The target is a small CPxCG-related zinc finger protein from Halobacteria. The site considered here takes in a helical surface, neighbouring strands and loops, and the end of the chain. The binder is a nanobody (VHH).

Target sequence: MVERTYRCSNCLDNTVSRGFDVSHLSVTCGDCGEFARFVNDDVFEQYRAFEEAPPDHLEWDRLDRAEKFMISDQVVREGRSIEDFEITEA

Starting nanobody: EVQLVESGGGLVQPGGSLRLSCAASGFTISSYGMSWVRQAPGKGLEWIGRISTEGSILYNPSLQSLVTISRDNSKNTLYLQMNSLRAEDTATYYCARDTPRGNGYDYWGQGTTVTVSS

The predicted pose of the binder on its target:
């Protein structure tokens, strides 16, 4: 069974391993103490890639971390094109 | 105490429209990121969209043409407008509160069920 690594989206340091492949877990982080989304490492790697080379059309630096991870999840896990995303005002 | 109560679900014909409400109590809705999430029978959770504390909205691109999220701060209520509904939109719809840092959903509503059927 190939294990998958999940990383705390709050502190970005702590990881846990599970024998299943999903986009994230919700658990209390042993390091930062927060109840947090632990994202699959493939989502985290996509997030890191966007931090290194931000998409121009989204004003990436103005997004909060939750928005960044949601976009990264959709791109890597659902096969969405980054060009399909936009931020709108209500 | 924090509560989220979804309403507005029901039976609707394909092509129809429906507006869901999420009434919040115990906190100020504009102080947190808020999301709509749905779960179709036998499926996992599908994120629909999120409104930030500043009022910006990020949608799931596969649903963006069908849905509109809005917030009425004077009523402490989040809305999901759905148009051109299809059978695959049959699901239980939840609103959820993000923490300020986006590290999870700390409160959920009970959900409201939308059935799209002829």
């Amino acid at each position: 069974m190939v294990e998958r690594t999940y990383r705390c989206s709050n502190c970005l340091d702590n990881t846990v391993s599970r024998g299943f492949d999903v986009s994230h877990l919700s658990v209390t982080c042993g390091d930062c103490g927060e109840f947090a989304r632990f994202v699959n490492d493939d989502v985290f790697e996509q997030y890191r890639a966007f931090e290194e080379a931000p998409p121009d059309h989204l004003e990436w630096d103005r997004l909060d971390r939750a928005e960044k991870f949601m976009i990264s999840d959709q791109v890597v896990r659902e096969g969405r094109s980054i060009e399909d995303f936009e931020i709108t005002e209500a | 105490e924090v509560q989220l109560v979804e309403s507005g679900g029901g039976l609707v014909q394909p092509g129809g429209s429906l507006r869901l409400s999420c009434a919040a109590s115990g906190f100020t809705i504009s102080s947190y990121g808020m999301s709509w999430v749905r779960q179709a029978p036998g499926k996992g959770l599908e994120w629909i969209g999120r409104i930030s504390t500043e009022g910006s909205i990020l949608y799931n691109p596969s649903l963006q043409s069908l849905v509109t999220i809005s917030r009425d701060n004077s009523k402490n209520t989040l809305y999901l407008q759905m148009n051109s509904l299809r059978a695959e939109d049959t699901a239980t719809y939840y609103c959820a509160r993000d923490t300020p840092r986006g590290n999870g959903y700390d409160y959920w509503g009970q959900g409201t069920t939308v059935t799209v059927s002829s």

All structures and binding effects described here are computed, not measured. Residues are numbered sequentially along each chain, not by an antibody scheme. Each candidate is made by editing the baseline, the best nanobody so far, and is compared with it. At the outset, the nanobody cannot be placed reliably on the target.

The first candidate, Y59G in CDR2, ranks about the same as the start. There is no dependable picture of what the tyrosine does, and the glycine only grazes the target's F85 and E86. Removing the ring brings no evident benefit, so the baseline stays.

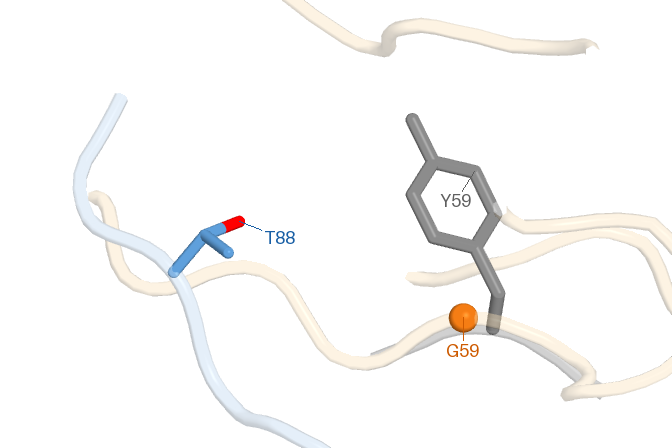
Y59G near target T88, with the old side chain in gray, the new residue in orange and the target's residues in blue. Here and below, any dashes link polar atoms that lie close in one sampled model; some don't hold up in repeat predictions, and the text doesn't count them.

S52N+R101K, in CDR2 and CDR3 respectively, is predicted to stabilize the complex greatly. The nanobody now has a defined position, in which N52 rests against the target's helical E67 and hydrogen-bonds to it. K101 only brushes target S9, N10, R65 and A66. Asparagine reaches farther than serine and can donate a hydrogen bond to a carboxylate, which may explain the gain, although this candidate cannot separate the two edits. Both enter the baseline.

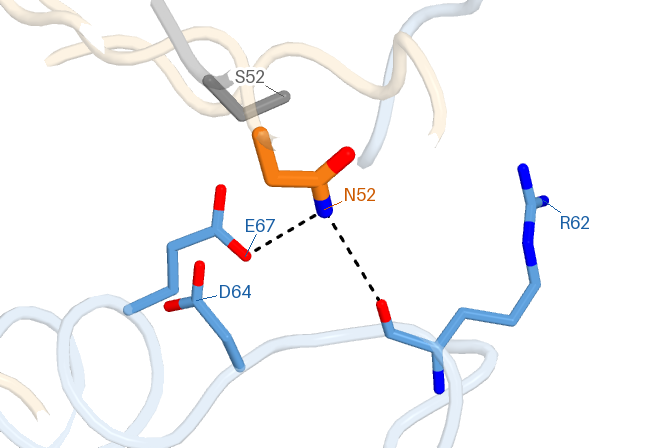
S52N with target R62, D64 and E67.

With I57H in CDR2, the design ranks worse. I57 makes a backbone-to-backbone hydrogen bond with target T88 and packs against A90. Histidine keeps both interactions and adds a hydrogen bond to the T88 backbone. In CDR3, K101 and N103 gain packing on target N10 and A36, while G102 loses its backbone hydrogen bond to target S9. These contacts do not readily explain the decline, a reminder that added contacts need not improve a design.

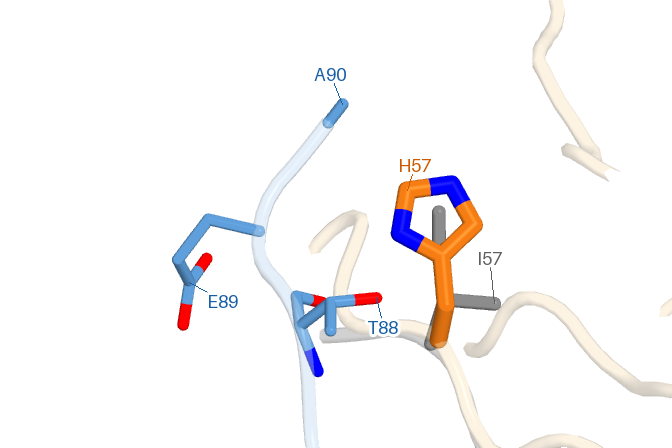
I57H beside target T88, E89 and A90.

R50S+G104A, spanning CDR2 and CDR3, is predicted to destabilize the complex. R50 forms salt bridges with target D64 and E67 and lies against E67 and M70, whereas the short, neutral serine scarcely reaches E67. Alanine packs on target F35, A36 and R37, where glycine only skims R37. Elsewhere K101 gains packing on target E34, but the binder's S56, P61 and G102 lose their respective interactions with E89, R80 and S9. The lost charge pairing is a plausible cause, though the edits arrive together.

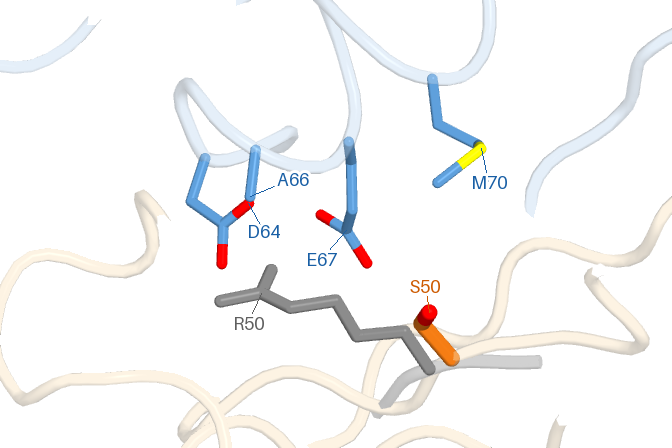
R50S with target D64, A66, E67 and M70.

The candidate R50I+N103S ranks worse than the baseline. Isoleucine still touches target E67 but gives up the salt bridges and the packing on M70. In CDR3, serine contacts target S9 as well as N10, the asparagine's partner, and the bond from G102 to S9 disappears. Either edit could contribute, but both candidates that remove R50 decline, suggesting that this acidic patch favors a long, positive side chain.

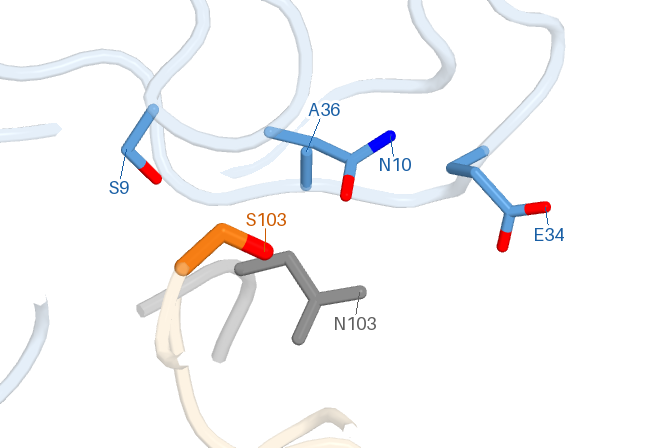
N103S among target S9, N10, E34 and A36.

Y59L+N103L leaves the ranking essentially unchanged. Y59 has only glancing contact with target F85 and T88, and leucine there finds no lasting partner. At position 103, packing moves from target N10 to A36, a reasonable neighbour for a nonpolar side chain, and G102 again loses its bond to S9. That bond thus seems dispensable, and position 59 appears peripheral. Neither edit is kept.

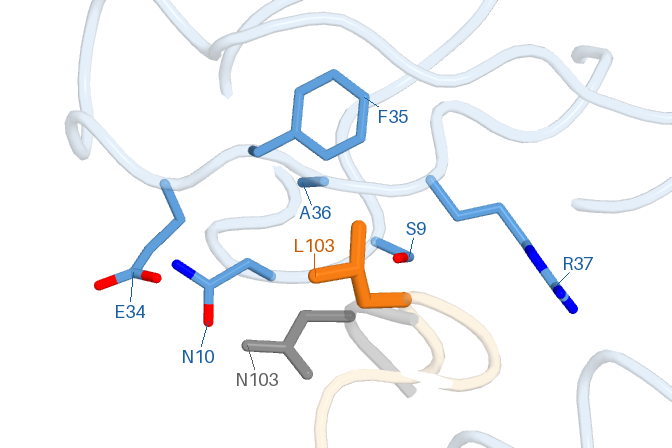
N103L with target S9, N10 and E34 through R37.

For I57V, the predicted stability is about that of the baseline. Valine, one carbon smaller, preserves the backbone bond with target T88 but no longer packs on A90, while the binder's L58 gains packing on target I87. Both isoleucine and valine are beta-branched and suit an extended backbone, which may be why the exchange is tolerated. The baseline retains isoleucine.

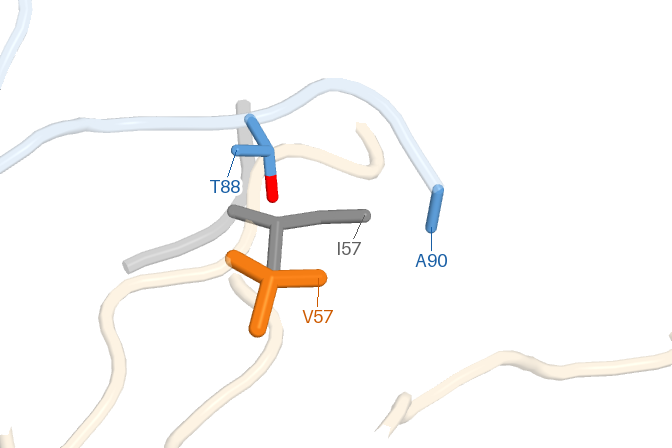
I57V beside target T88 and A90.

S56Q+I57W, a pair of adjacent CDR2 edits, ranks worse. S56 hydrogen-bonds to target R62 and E89; glutamine keeps the bond to E89 and packs on I87 and E89, but lets go of R62. Tryptophan holds the backbone pairing and lies against target T88 and A90. Farther away, the binder's W47 and Y105 gain packing on Q74 and M70, and P61 loses it on R80. The larger side chains may shift how the nanobody sits, but neither can be blamed alone.

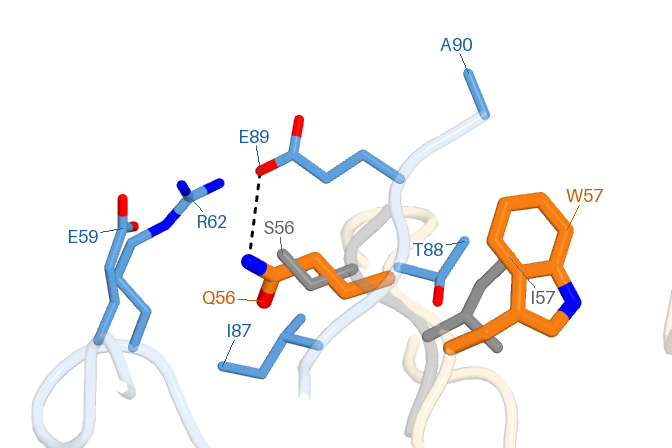
S56Q+I57W with target E59, R62 and I87 through A90.

In CDR3, P100E+K101D is predicted to destabilize the complex. The original residues sit loosely by the target, P100 near D64, R65 and A66, and K101 near S9, N10, R65 and A66. Glutamate finds no steady contact, aspartate packs on N10, and the backbone bond to target S9 passes from G102 to N103. Adding negative charge near an already acidic target may be costly, as may losing the rigidity of proline.

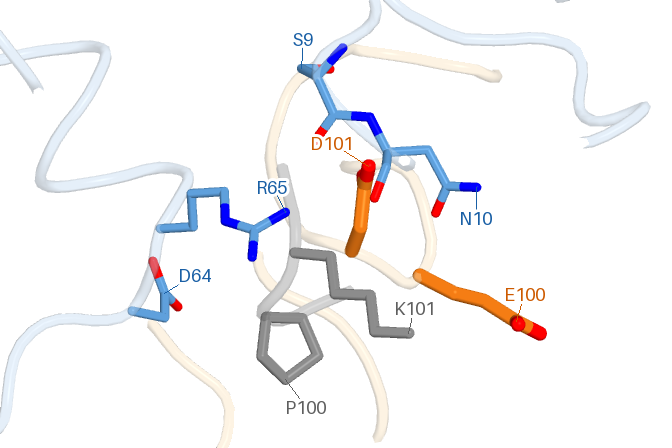
P100E+K101D with target S9, N10, D64 and R65.

Y105F, also in CDR3, ranks about level with the baseline. Either ring makes only slight contact with target R37 and M70, so the tyrosine hydroxyl appears to contribute little. The binder's L58 picks up packing on target I87, but the edit is not carried forward.

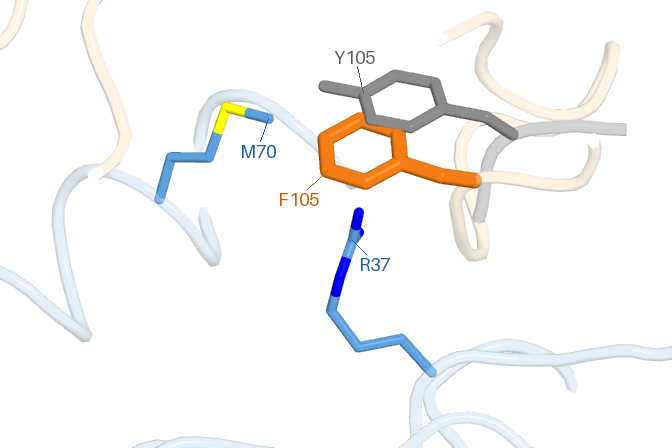
Y105F near target R37 and M70.

The pair I57N+K101L ranks far worse. The nanobody can no longer be placed with confidence, so there are no new contacts to set against I57's hold on target T88 and A90 or K101's light touches. Asparagine may support the extended backbone less well, and leucine removes a positive charge facing an acidic protein. Their shares in the loss are unknown.

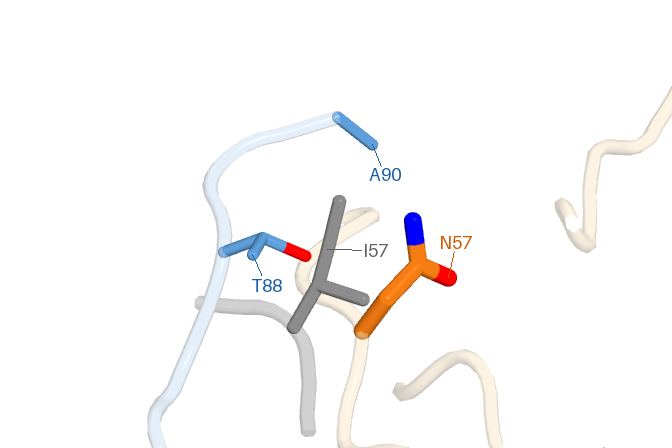
I57N with target T88 and A90.

N52H+S56M is predicted to destabilize the complex severely. In the baseline, N52 hydrogen-bonds to target E67, and S56 to R62 and E89; after the edits, no reliable arrangement remains. Compact polar residues have given way to a ring and a long nonpolar chain, which probably fit poorly among these charged groups, though neither edit is tested alone.

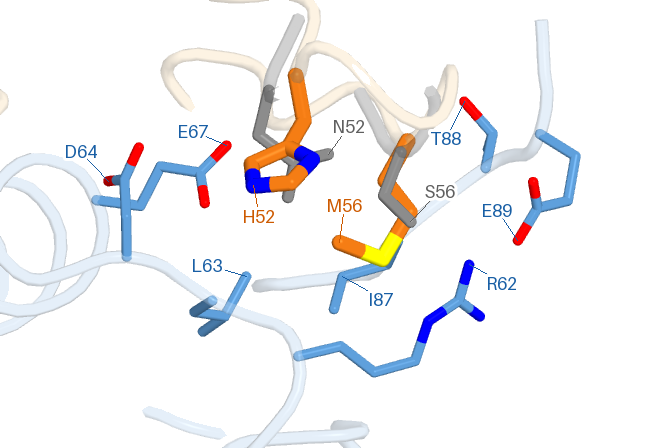
N52H+S56M amid target R62, D64, E67, I87 and E89.

G104A, this time by itself, ranks far better and joins the baseline. Where glycine hardly meets target R37, alanine packs on F35 and A36 in the same strand. The binder's G102 gains a backbone hydrogen bond to R37, N103 packs on A36, and L58 packs on I87. In exchange, R50 and N52 lose packing on E67, and P61 on R80. The methyl group plausibly fills a small gap and steadies CDR3 against the strand. Since R50S+G104A declines from the same baseline, that result now points to R50S: one costly edit can mask a useful one.

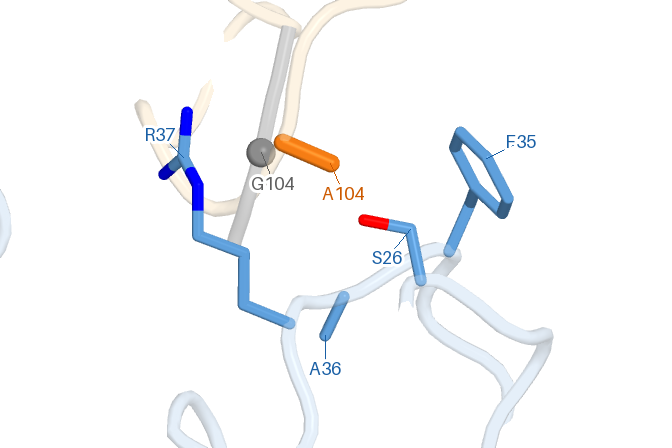
G104A with target S26, F35, A36 and R37.

K101R, which restores the starting residue, makes no appreciable difference to the ranking. In the new baseline, K101 packs on target E34 and forms a salt bridge with it. Arginine keeps the packing and trades the bridge for a hydrogen bond to target N10. Lysine stays, but the tie suggests that S52N supplies most of the earlier gain, with the caveat that CDR3 has since changed.

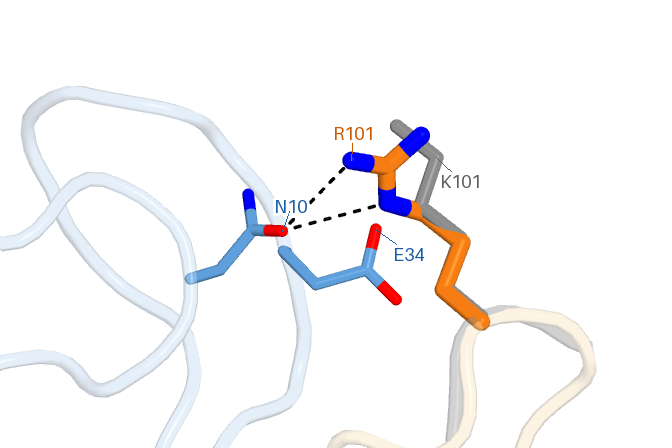
K101R with target N10 and E34.

With G102V in CDR3, the complex is predicted to be strongly destabilized. Glycine hydrogen-bonds through its backbone to target R37, while the valine candidate has no trustworthy placement. A branched side chain may crowd the interface or prevent a backbone turn that glycine allows, but there are no contacts to confirm either idea.

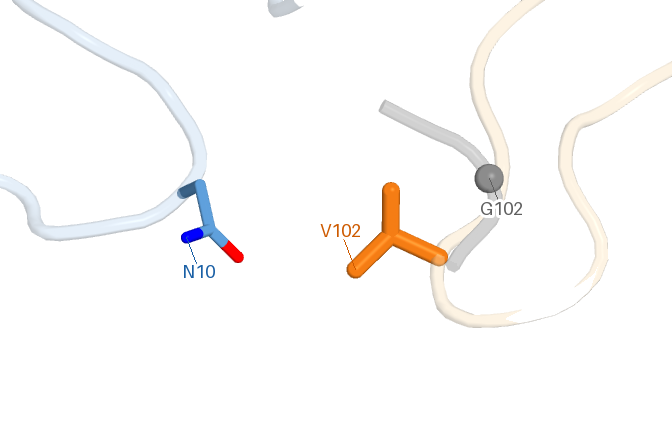
G102V laid onto the baseline's pose, near target N10.

The CDR2 edit R50Y ranks worse. Tyrosine hydrogen-bonds to target D64 and packs broadly on D64, A66, E67 and M70, and the binder's D98 gains a salt bridge with target R37. Arginine's salt bridges to D64 and E67 are gone, however. Together with the serine and isoleucine candidates, this implies that charge matters more here than extra packing. R50 is retained.

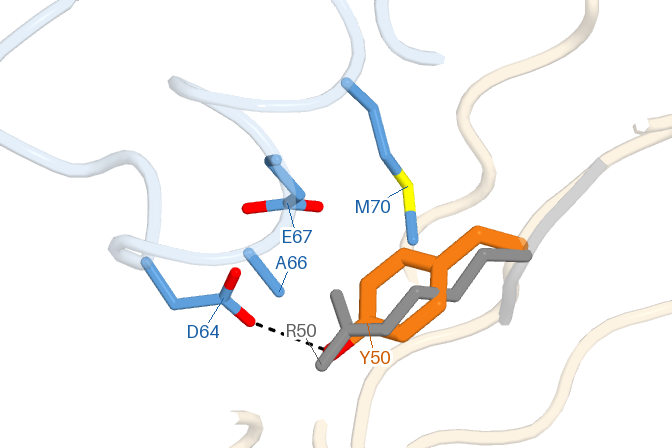
R50Y against target D64, A66, E67 and M70.

The best design overall is S52N+R101K+G104A, which ranks far better than the start and has a confidently predicted interface.

Final nanobody: EVQLVESGGGLVQPGGSLRLSCAASGFTISSYGMSWVRQAPGKGLEWIGRINTEGSILYNPSLQSLVTISRDNSKNTLYLQMNSLRAEDTATYYCARDTPKGNAYDYWGQGTTVTVSS

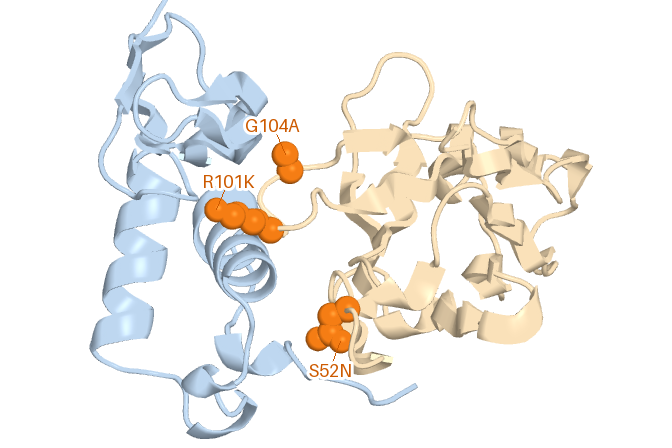
The whole final complex, with the target in pale blue, the binder in pale orange and the side chains of S52N+R101K+G104A as orange spheres.

The predictions favor a binder that engages the target's helix, tail and strand together. At the helix, they favor arginine at binder position 50, pairing with target D64 and E67, and a compact hydrogen-bond donor, asparagine, at 52. The binder's W47 packs alongside on M70 and Q74, and L58 on E67, I71 and I87. Along the tail, binder G55 and I57 pair backbone to backbone with A90 and T88, with a small polar serine favored at 56 for E89 and a beta-branched isoleucine or valine at 57. Framework residues P61, S62 and Q64 extend this surface to target R80 and D84 through E86.

At the strand, the favored CDR3 has lysine or arginine at 101 beside target E34, glycine at 102, and alanine at 104 against F35 and A36. The binder's N103 bonds to target N10 and the backbone of R37, although an earlier baseline tolerates leucine there. Positions 59 and 105 seem to offer little. The predictions argue against removing the charge at 50, placing valine at 102 or putting histidine at 57. On the less direct evidence of paired edits, they also disfavor bulkier residues at 52 and 56, tryptophan or asparagine at 57, and acidic residues at 100 and 101.